The target was a bacterial His repressor, possibly just one domain of it.

Target sequence: MKQREDAARGAQARDGLARVLAALADPASVDAFLDDLCTPAEIEALADRWSVVPLLAEGMSYRQIHDETGVSVTTVGRIARCLDAGAGGYRAALEHRDEHPAGLPTA

The site was mostly helical. It took in a loop and helix from G59 to H66, a second stretch from S72 to A85, and nearby A45, R49 and L56. The binder was an antibody Fv.

Starting design: VH: QVQLVQSGAEVKKPGASVKVSCKASGYTAGYSPIEWVRQAPRQGLEWMGEIVLNDGDKRLNQKFKDRVTMTRDTSTSTVYMELSSLRSEDTAVYYCARENGETYGYYWGQGTLVTVSS VL: DIVMTQTPLSLSVTPGQPASISCRSSQSLLDSDGYNNLYWYLHKPGQPPQLLIYEASNRVSGVPDRFSGSGSGTDFTLKISRVEAEDVGVYYCMQEDNDGKTFGGGTKVEIK

Here is the predicted structure of the unmutated complex.
Amino acid sequence: MKQREDAARGAQARDGLARVLAALADPASVDAFLDDLCTPAEIEALADRWSVVPLLAEGMSYRQIHDETGVSVTTVGRIARCLDAGAGGYRAALEHRDEHPAGLPTA
Amino acid sequence: QVQLVQSGAEVKKPGASVKVSCKASGYTAGYSPIEWVRQAPRQGLEWMGEIVLNDGDKRLNQKFKDRVTMTRDTSTSTVYMELSSLRSEDTAVYYCARENGETYGYYWGQGTLVTVSS
Amino acid sequence: DIVMTQTPLSLSVTPGQPASISCRSSQSLLDSDGYNNLYWYLHKPGQPPQLLIYEASNRVSGVPDRFSGSGSGTDFTLKISRVEAEDVGVYYCMQEDNDGKTFGGGTKVEIK
């Protein structure tokens, strides 16, 4: 847990991270940035959590998702709650993925 | 705005069953569970279980596993909790609830008083 | 079955003074993803329960910063740095694991 003396400085740092992620034009650039930014364990955790999102959207049960991915039922439930009523990030990512399927390049 | 509307109060005799409904309305997706929590007059909060509206996946408190049934009707966005073999200690207000993932707050039903008396 | 034990059962606090509530679980609440699945609720008479703290230490948006949660594993604490009249009610810790959720027995907080 981190404490910050200045909440405005923390919000500014977070905004800067969001802006650089949005500015990277392709998956290879984002992947390299994440490799520099994160530990391997952090990347694995992030990738695992994202992998749950499309499985929920496809109607897979919490137990099936746990069996397939190893992600705890508690974490699957947390992700499901974010899909239902979170900040909209998972829904936006799903919509982007559906418009640009991994096997079908846009160009 | 999400709303959870529960069925009305019930008076039951020991040994009977009660089925409480909880209808979700407003902007609702069915990925997260709707949970059931009760509060007895002289006891604290007690989680009874939960059910996911979309797929019917559920978890039940082992204390109630043999007496509680949870079902859903996706066409009406309604979940049900049925408690059988009622005892006087089952007298409580029963709430359905759903967590808001963005704020981690809860949307709560208005509560359903179930009274078990001889 | 997981057992959640809260102490004290009640607190009588002078307004403006601190309060501290302890929650102990019979098993570690640290999950395989590194989260402590421990939550703090406030239940005021005539209102539904209100979630204050999630994952042991994270304050819900809108909850005053005088509330803080700490701890890991089996021992957790909710602190109120300066108790106000609106903080009166029964505080519950709650754990979640793969099998479900369990509330503690509650701690009643009153103004003296």

Binder residues carry H: or L: for the heavy or light chain, target residues have no prefix, and numbering is sequential along each chain. All structures and changes in binding were computed, and none was checked by measurement. Each variant was built on and compared with the best design so far, the incumbent. At first that was the starting design, which could not be placed reliably on the target.

Applied to the starting design, H:E102D + L:N37D was predicted to be neutral for binding. It shortened an acidic side chain in CDR-H3 and added a negative charge to CDR-L1. The complex was uncertain before and after, so there were no trustworthy contacts to compare.

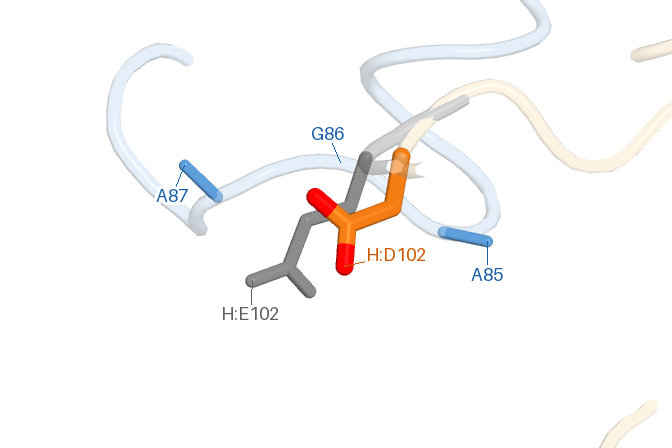
H:E102D near target A85, G86 and A87, with the old side chain gray, the new one orange and target residues blue, as in all close-ups. Here and below, any dashes link polar atoms that lie close in one sampled model; a bond that most other predictions lack is treated as absent in the text.

L:N98T made no real difference to predicted complex formation. Trading an amide in CDR-L3 for a small, branched side chain with a hydroxyl left the binding mode unresolved.

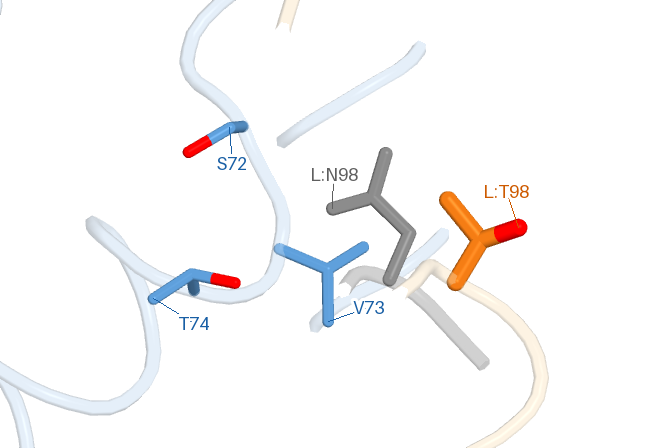
L:N98T near target S72, V73 and T74.

H:D57K + L:Y35W left the modelled hold on the target about as it was. A charge reversal in CDR-H2 and a larger aromatic ring in CDR-L1 were substantial chemical changes, yet the Fv still had no clear placement.

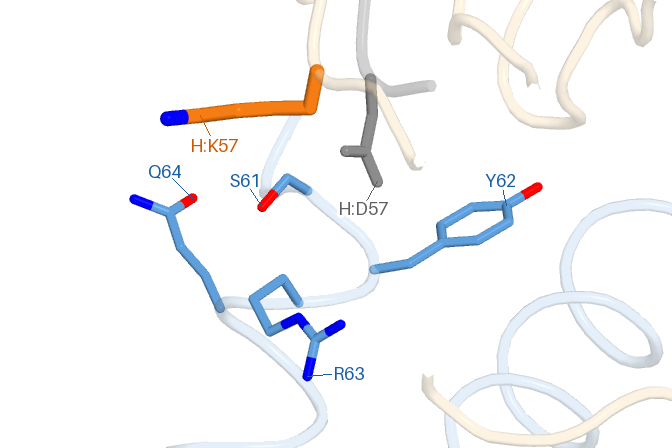
H:D57K beside target S61, Y62, R63 and Q64.

For L:S57T + L:N98F, predicted affinity was essentially unaltered. One mutation added a methyl group in CDR-L2, and the other put a hydrophobic ring in CDR-L3. No dependable interface emerged in which to judge either.

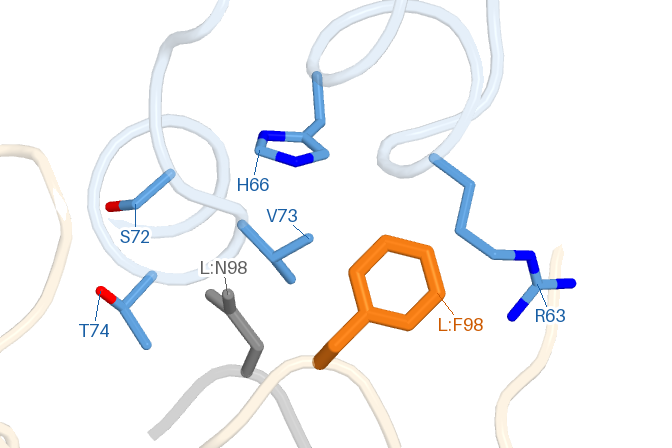
L:N98F with target R63, H66, S72, V73 and T74.

L:Y35F + L:D97T was predicted to be neutral for binding. Removing a hydroxyl from CDR-L1 and a charge from CDR-L3 did not settle how the Fv sat, and the starting design remained the incumbent.

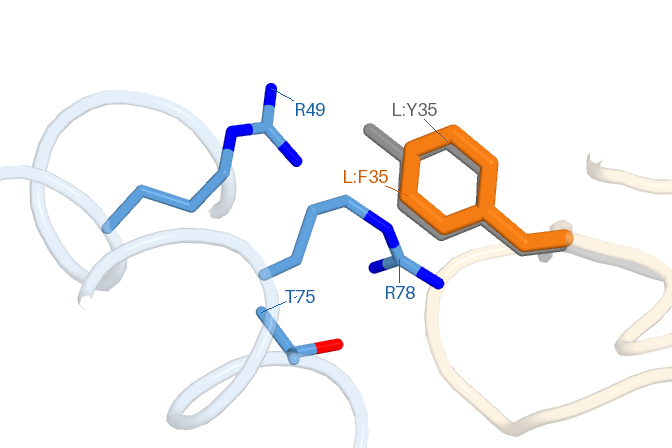
L:Y35F near target R49, T75 and R78.

H:S32Y + H:R59H brought a large predicted gain in complex formation and became the incumbent. The Fv now had a credible placement. In CDR-H1, H:Y32 lay against Y62 and D84 and hydrogen-bonded to D84, while H:H59 in CDR-H2 rested against R63. Tyrosine plausibly supplied reach and surface that serine lacked, and removing an arginine beside R63 may have eased repulsion. Because the mutations arrived together, neither could take the credit alone.

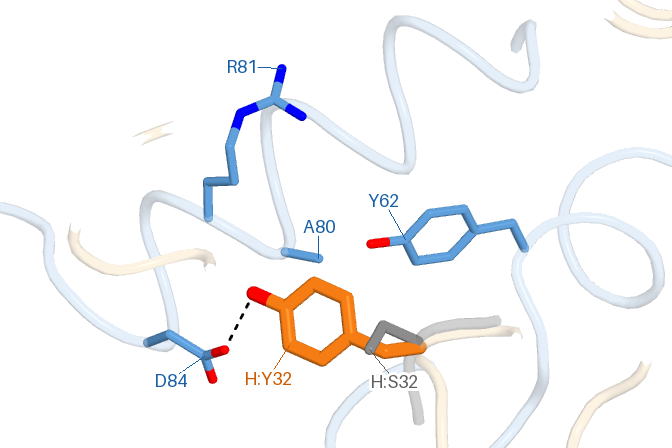
H:S32Y among target Y62, A80, R81 and D84, with the old binder laid onto the new pose.

H:H59Q + L:N98V left the modelled hold far looser. In the incumbent, H:H59 met R63, and L:N98 touched H66 and S72, made a backbone hydrogen bond to R63 and bonded to the backbone of V73. The variant could no longer be placed reliably. Valine has no polar side-chain group to offer the target's backbone, which may have mattered, but so may losing the histidine ring.

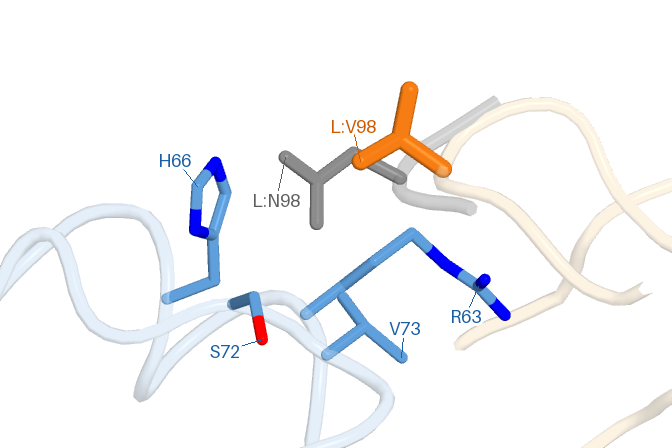
L:N98V beside target R63, H66, S72 and V73.

With H:G101Q + L:Y35D, predicted affinity was compromised. The glycine in CDR-H3 had only grazed R81 and A85, whereas glutamine pressed against D84. Aspartate kept the contact that L:Y35 had made with R78 and added a salt bridge. However, T74 lost both its hydrogen bond from L:N37 and its contact with L:E96, so the local additions may have come at the expense of the surrounding fit.

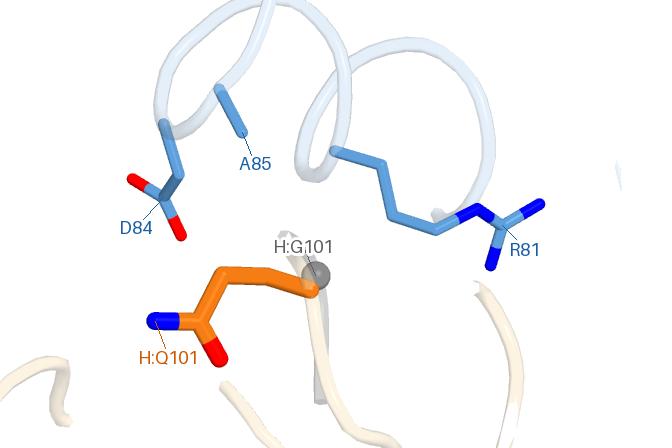
H:G101Q near target R81, D84 and A85.

H:V52N was predicted to be beneficial for binding and was carried forward. Valine in CDR-H2 had scarcely reached S61, while asparagine packed against it. A polar amide probably suited this loop serine better than a branched hydrocarbon did, although no new hydrogen bond appeared.

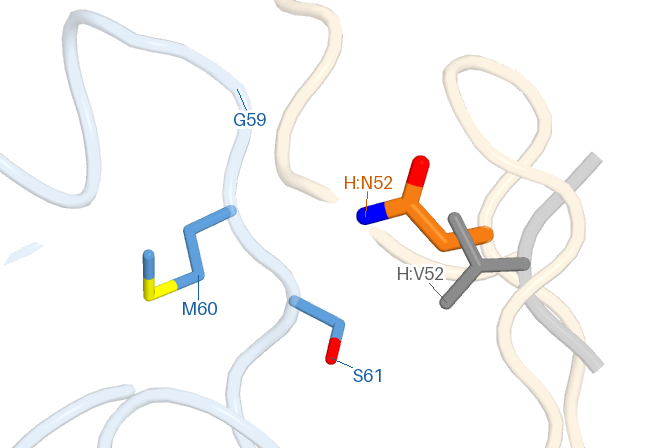
H:V52N beside target G59, M60 and S61.

L:Y35D on its own meant a predicted loss in complex formation. Tyrosine's packing against R78 gave way to a salt bridge, and L:D33 gained a bridge to the same arginine. An aromatic ring offers arginine a broad surface, whereas charged groups must shed water to pair up. Here the ring was apparently worth more than the extra ion pairs.

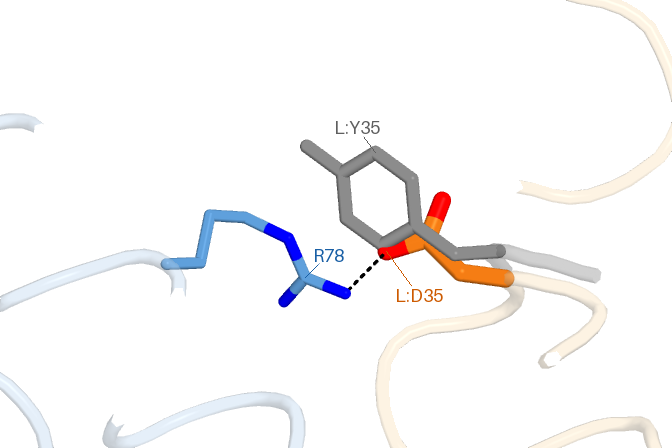
L:Y35D next to target R78.

H:Y32H + L:N37H made the expected hold far looser. H:Y32 had packed against R81 and D84 and hydrogen-bonded to D84. Histidine kept that bond and added one to Y62, but lost the packing. L:H37 preserved asparagine's contacts with T74 but not its hydrogen bond to R78. Either loss could have been responsible, and a new bond from H:Y31 to D84 did not compensate.

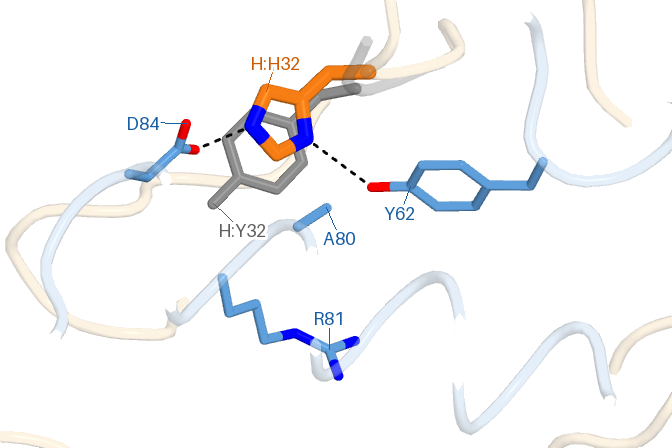
H:Y32H among target Y62, A80, R81 and D84.

For H:Y32R, predicted affinity was about unaltered, so tyrosine stayed. Arginine gave up the packing against R81 and D84 but formed a salt bridge with D84 and a hydrogen bond to Y62, while H:Y31 gained a bond to D84. These polar contacts seemed to roughly repay the loss of the ring.

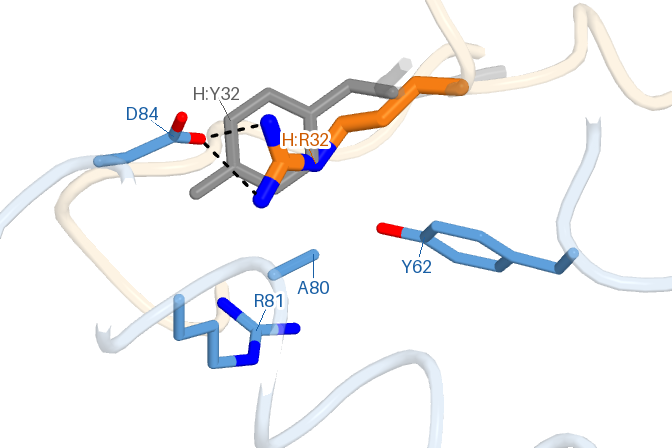
H:Y32R with target Y62, A80, R81 and D84.

H:Y31H + H:Y104L was predicted to be detrimental to binding. H:Y31 had covered L56, Y62, A80, L83 and D84 and bonded to the backbone of D84. The smaller histidine still bonded to D84 but packed against only L56 and Y62. In CDR-H3, leucine kept tyrosine's contact with R81 without its hydrogen bond. Although H:Y32 gained contact with Y62, reduced coverage of this largely hydrophobic patch was a plausible cost, inseparable here from the change at H:104.

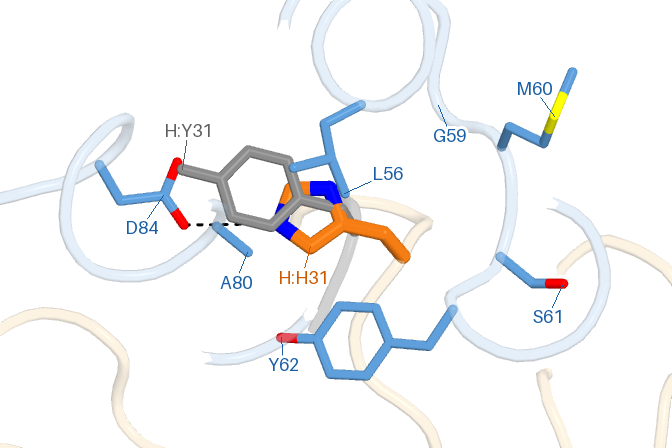
H:Y31H with target L56, G59 to Y62, A80 and D84.

H:Y32A + H:E102G produced a computed loss in complex formation. Alanine surrendered tyrosine's contacts with R81 and D84 and merely brushed Y62. H:E102 had rested on A85, whereas glycine hardly reached A85 or R81. H:Y31 again picked up a bond to D84, but both truncations removed contact surface, and glycine may also have made CDR-H3 more flexible.

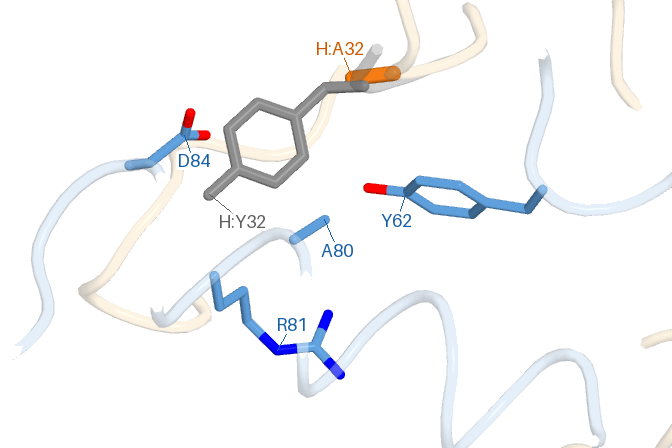
H:Y32A near target Y62, A80, R81 and D84.

H:G101A + H:Y104N tightened the modelled hold, and both mutations joined the incumbent. Alanine nestled against R81 and D84, which glycine had only skimmed. Asparagine lost tyrosine's hydrogen bond and most of its contact with R81, and H:E102 came away from A85. The added methyl may have filled a small gap or steadied the loop. The contacts showed no obvious benefit from H:N104, but neither mutation was tried alone.

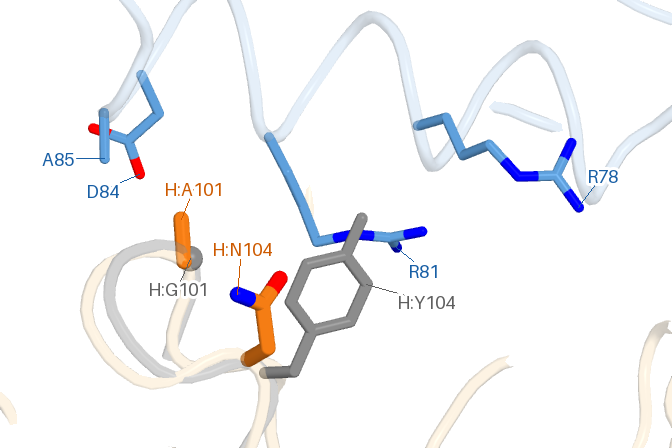
H:G101A + H:Y104N beside target R78, R81, D84 and A85.

With H:H59R + L:N37D, expected affinity was roughly unaltered, and neither was kept. Arginine lay against R63 as histidine had. Aspartate stayed against T74, added a hydrogen bond to it and replaced asparagine's bond to R78 with a salt bridge. Further bridges joined H:D57 to R63 and L:D33 to R78, while L:N98 gained contact with H66 but lost its backbone bond to R63. The tolerated return of arginine suggested that H:S32Y had driven the earlier large gain, though L:N37D could have masked a cost.

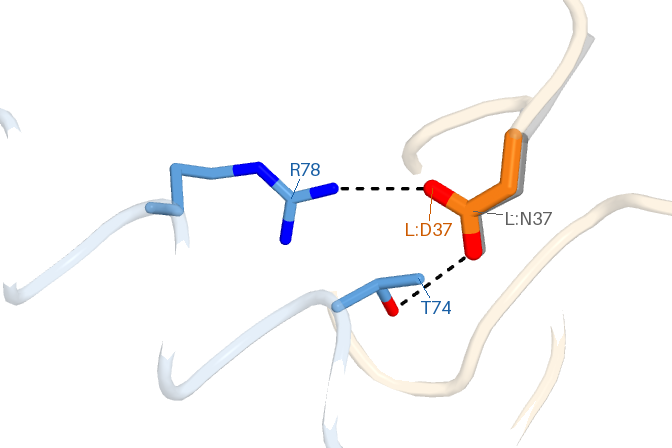
L:N37D next to target T74 and R78.

H:Y32K was predicted to be detrimental to binding. Lysine still packed against D84, with a salt bridge replacing tyrosine's hydrogen bond. H:Y31 gained contacts with D84, and H:E99 gained packing against R81 but lost its hydrogen bond to Y62. Unlike arginine in the previous incumbent, lysine made no bond to Y62 itself, so pairing a charge with D84 was apparently not enough to replace tyrosine.

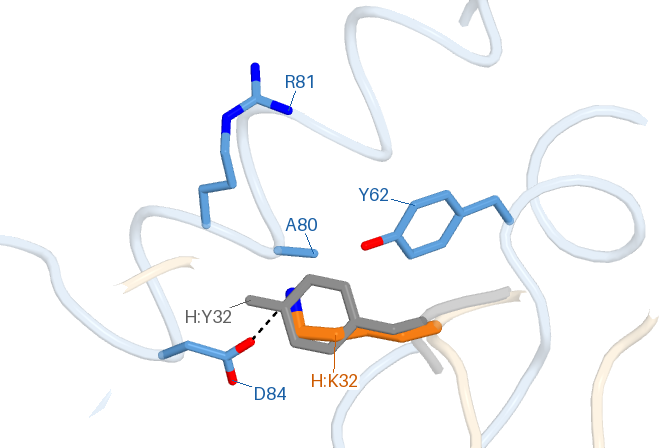
H:Y32K among target Y62, A80, R81 and D84.

For H:A101L, predicted affinity was severely compromised. Leucine kept alanine's contacts with R81 and D84 and reached A80, and L:E55 gained a salt bridge with R81. Meanwhile H:Y31 lost its packing against L83, as did H:Y32 against D84. The bulkier side chain probably crowded the CDR-H1 tyrosines, a size limit that would also fit the variant with glutamine here.

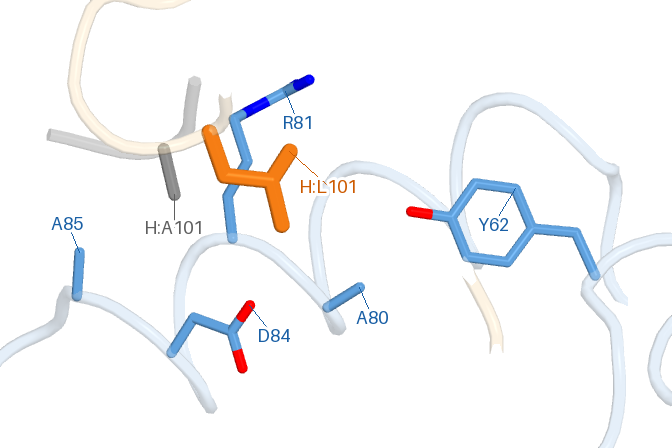
H:A101L with target Y62, A80, R81, D84 and A85.

The best design overall carried H:S32Y + H:V52N + H:R59H + H:G101A + H:Y104N, with the light chain unchanged. It was predicted to bind far better than the start, with moderate confidence in its interface.

Final design: VH: QVQLVQSGAEVKKPGASVKVSCKASGYTAGYYPIEWVRQAPRQGLEWMGEINLNDGDKHLNQKFKDRVTMTRDTSTSTVYMELSSLRSEDTAVYYCARENAETNGYYWGQGTLVTVSS VL: DIVMTQTPLSLSVTPGQPASISCRSSQSLLDSDGYNNLYWYLHKPGQPPQLLIYEASNRVSGVPDRFSGSGSGTDFTLKISRVEAEDVGVYYCMQEDNDGKTFGGGTKVEIK

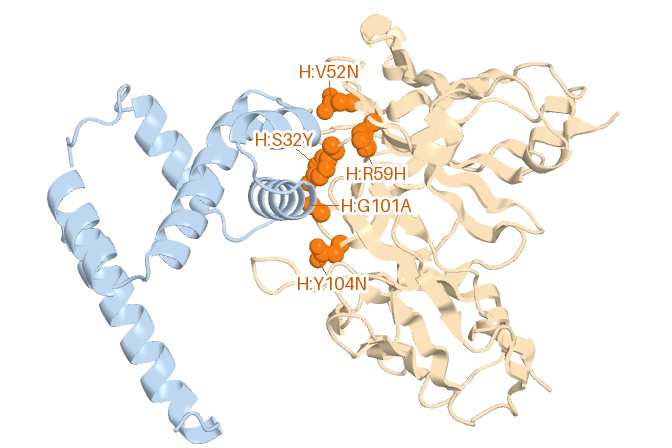
The whole final complex, with the target pale blue, the binder pale orange and side chains that differ from the start as orange spheres.

Against this target, the predictions favored two tyrosines in CDR-H1: H:Y31 over L56, Y62, A80 and L83, and H:Y32 packed and hydrogen-bonded against D84. Arginine was the only substitute tried at H:32 that held level. They also favored a small alanine at H:101 against R81 and D84, in company with H:N104, and asparagine over valine at H:52 beside S61.

Around that core, acidic side chains met the target's arginines: H:E50 with R63, H:E99 with R81, L:D33 with R49, and L:D31 and L:E55 with R78. The preferred light chain kept an aromatic ring at L:35 against R78, with small amides at L:37 for T74 and R78 and at L:98 for S72 and the backbone of V73.

The predictions argued against bulk at H:101, lysine at H:32 and aspartate at L:35, and, less cleanly because those mutations came in pairs, against shrinking either CDR-H1 tyrosine. Variants that added salt bridges did no better than level, so the predictions favored preserving a close fit over adding more charge.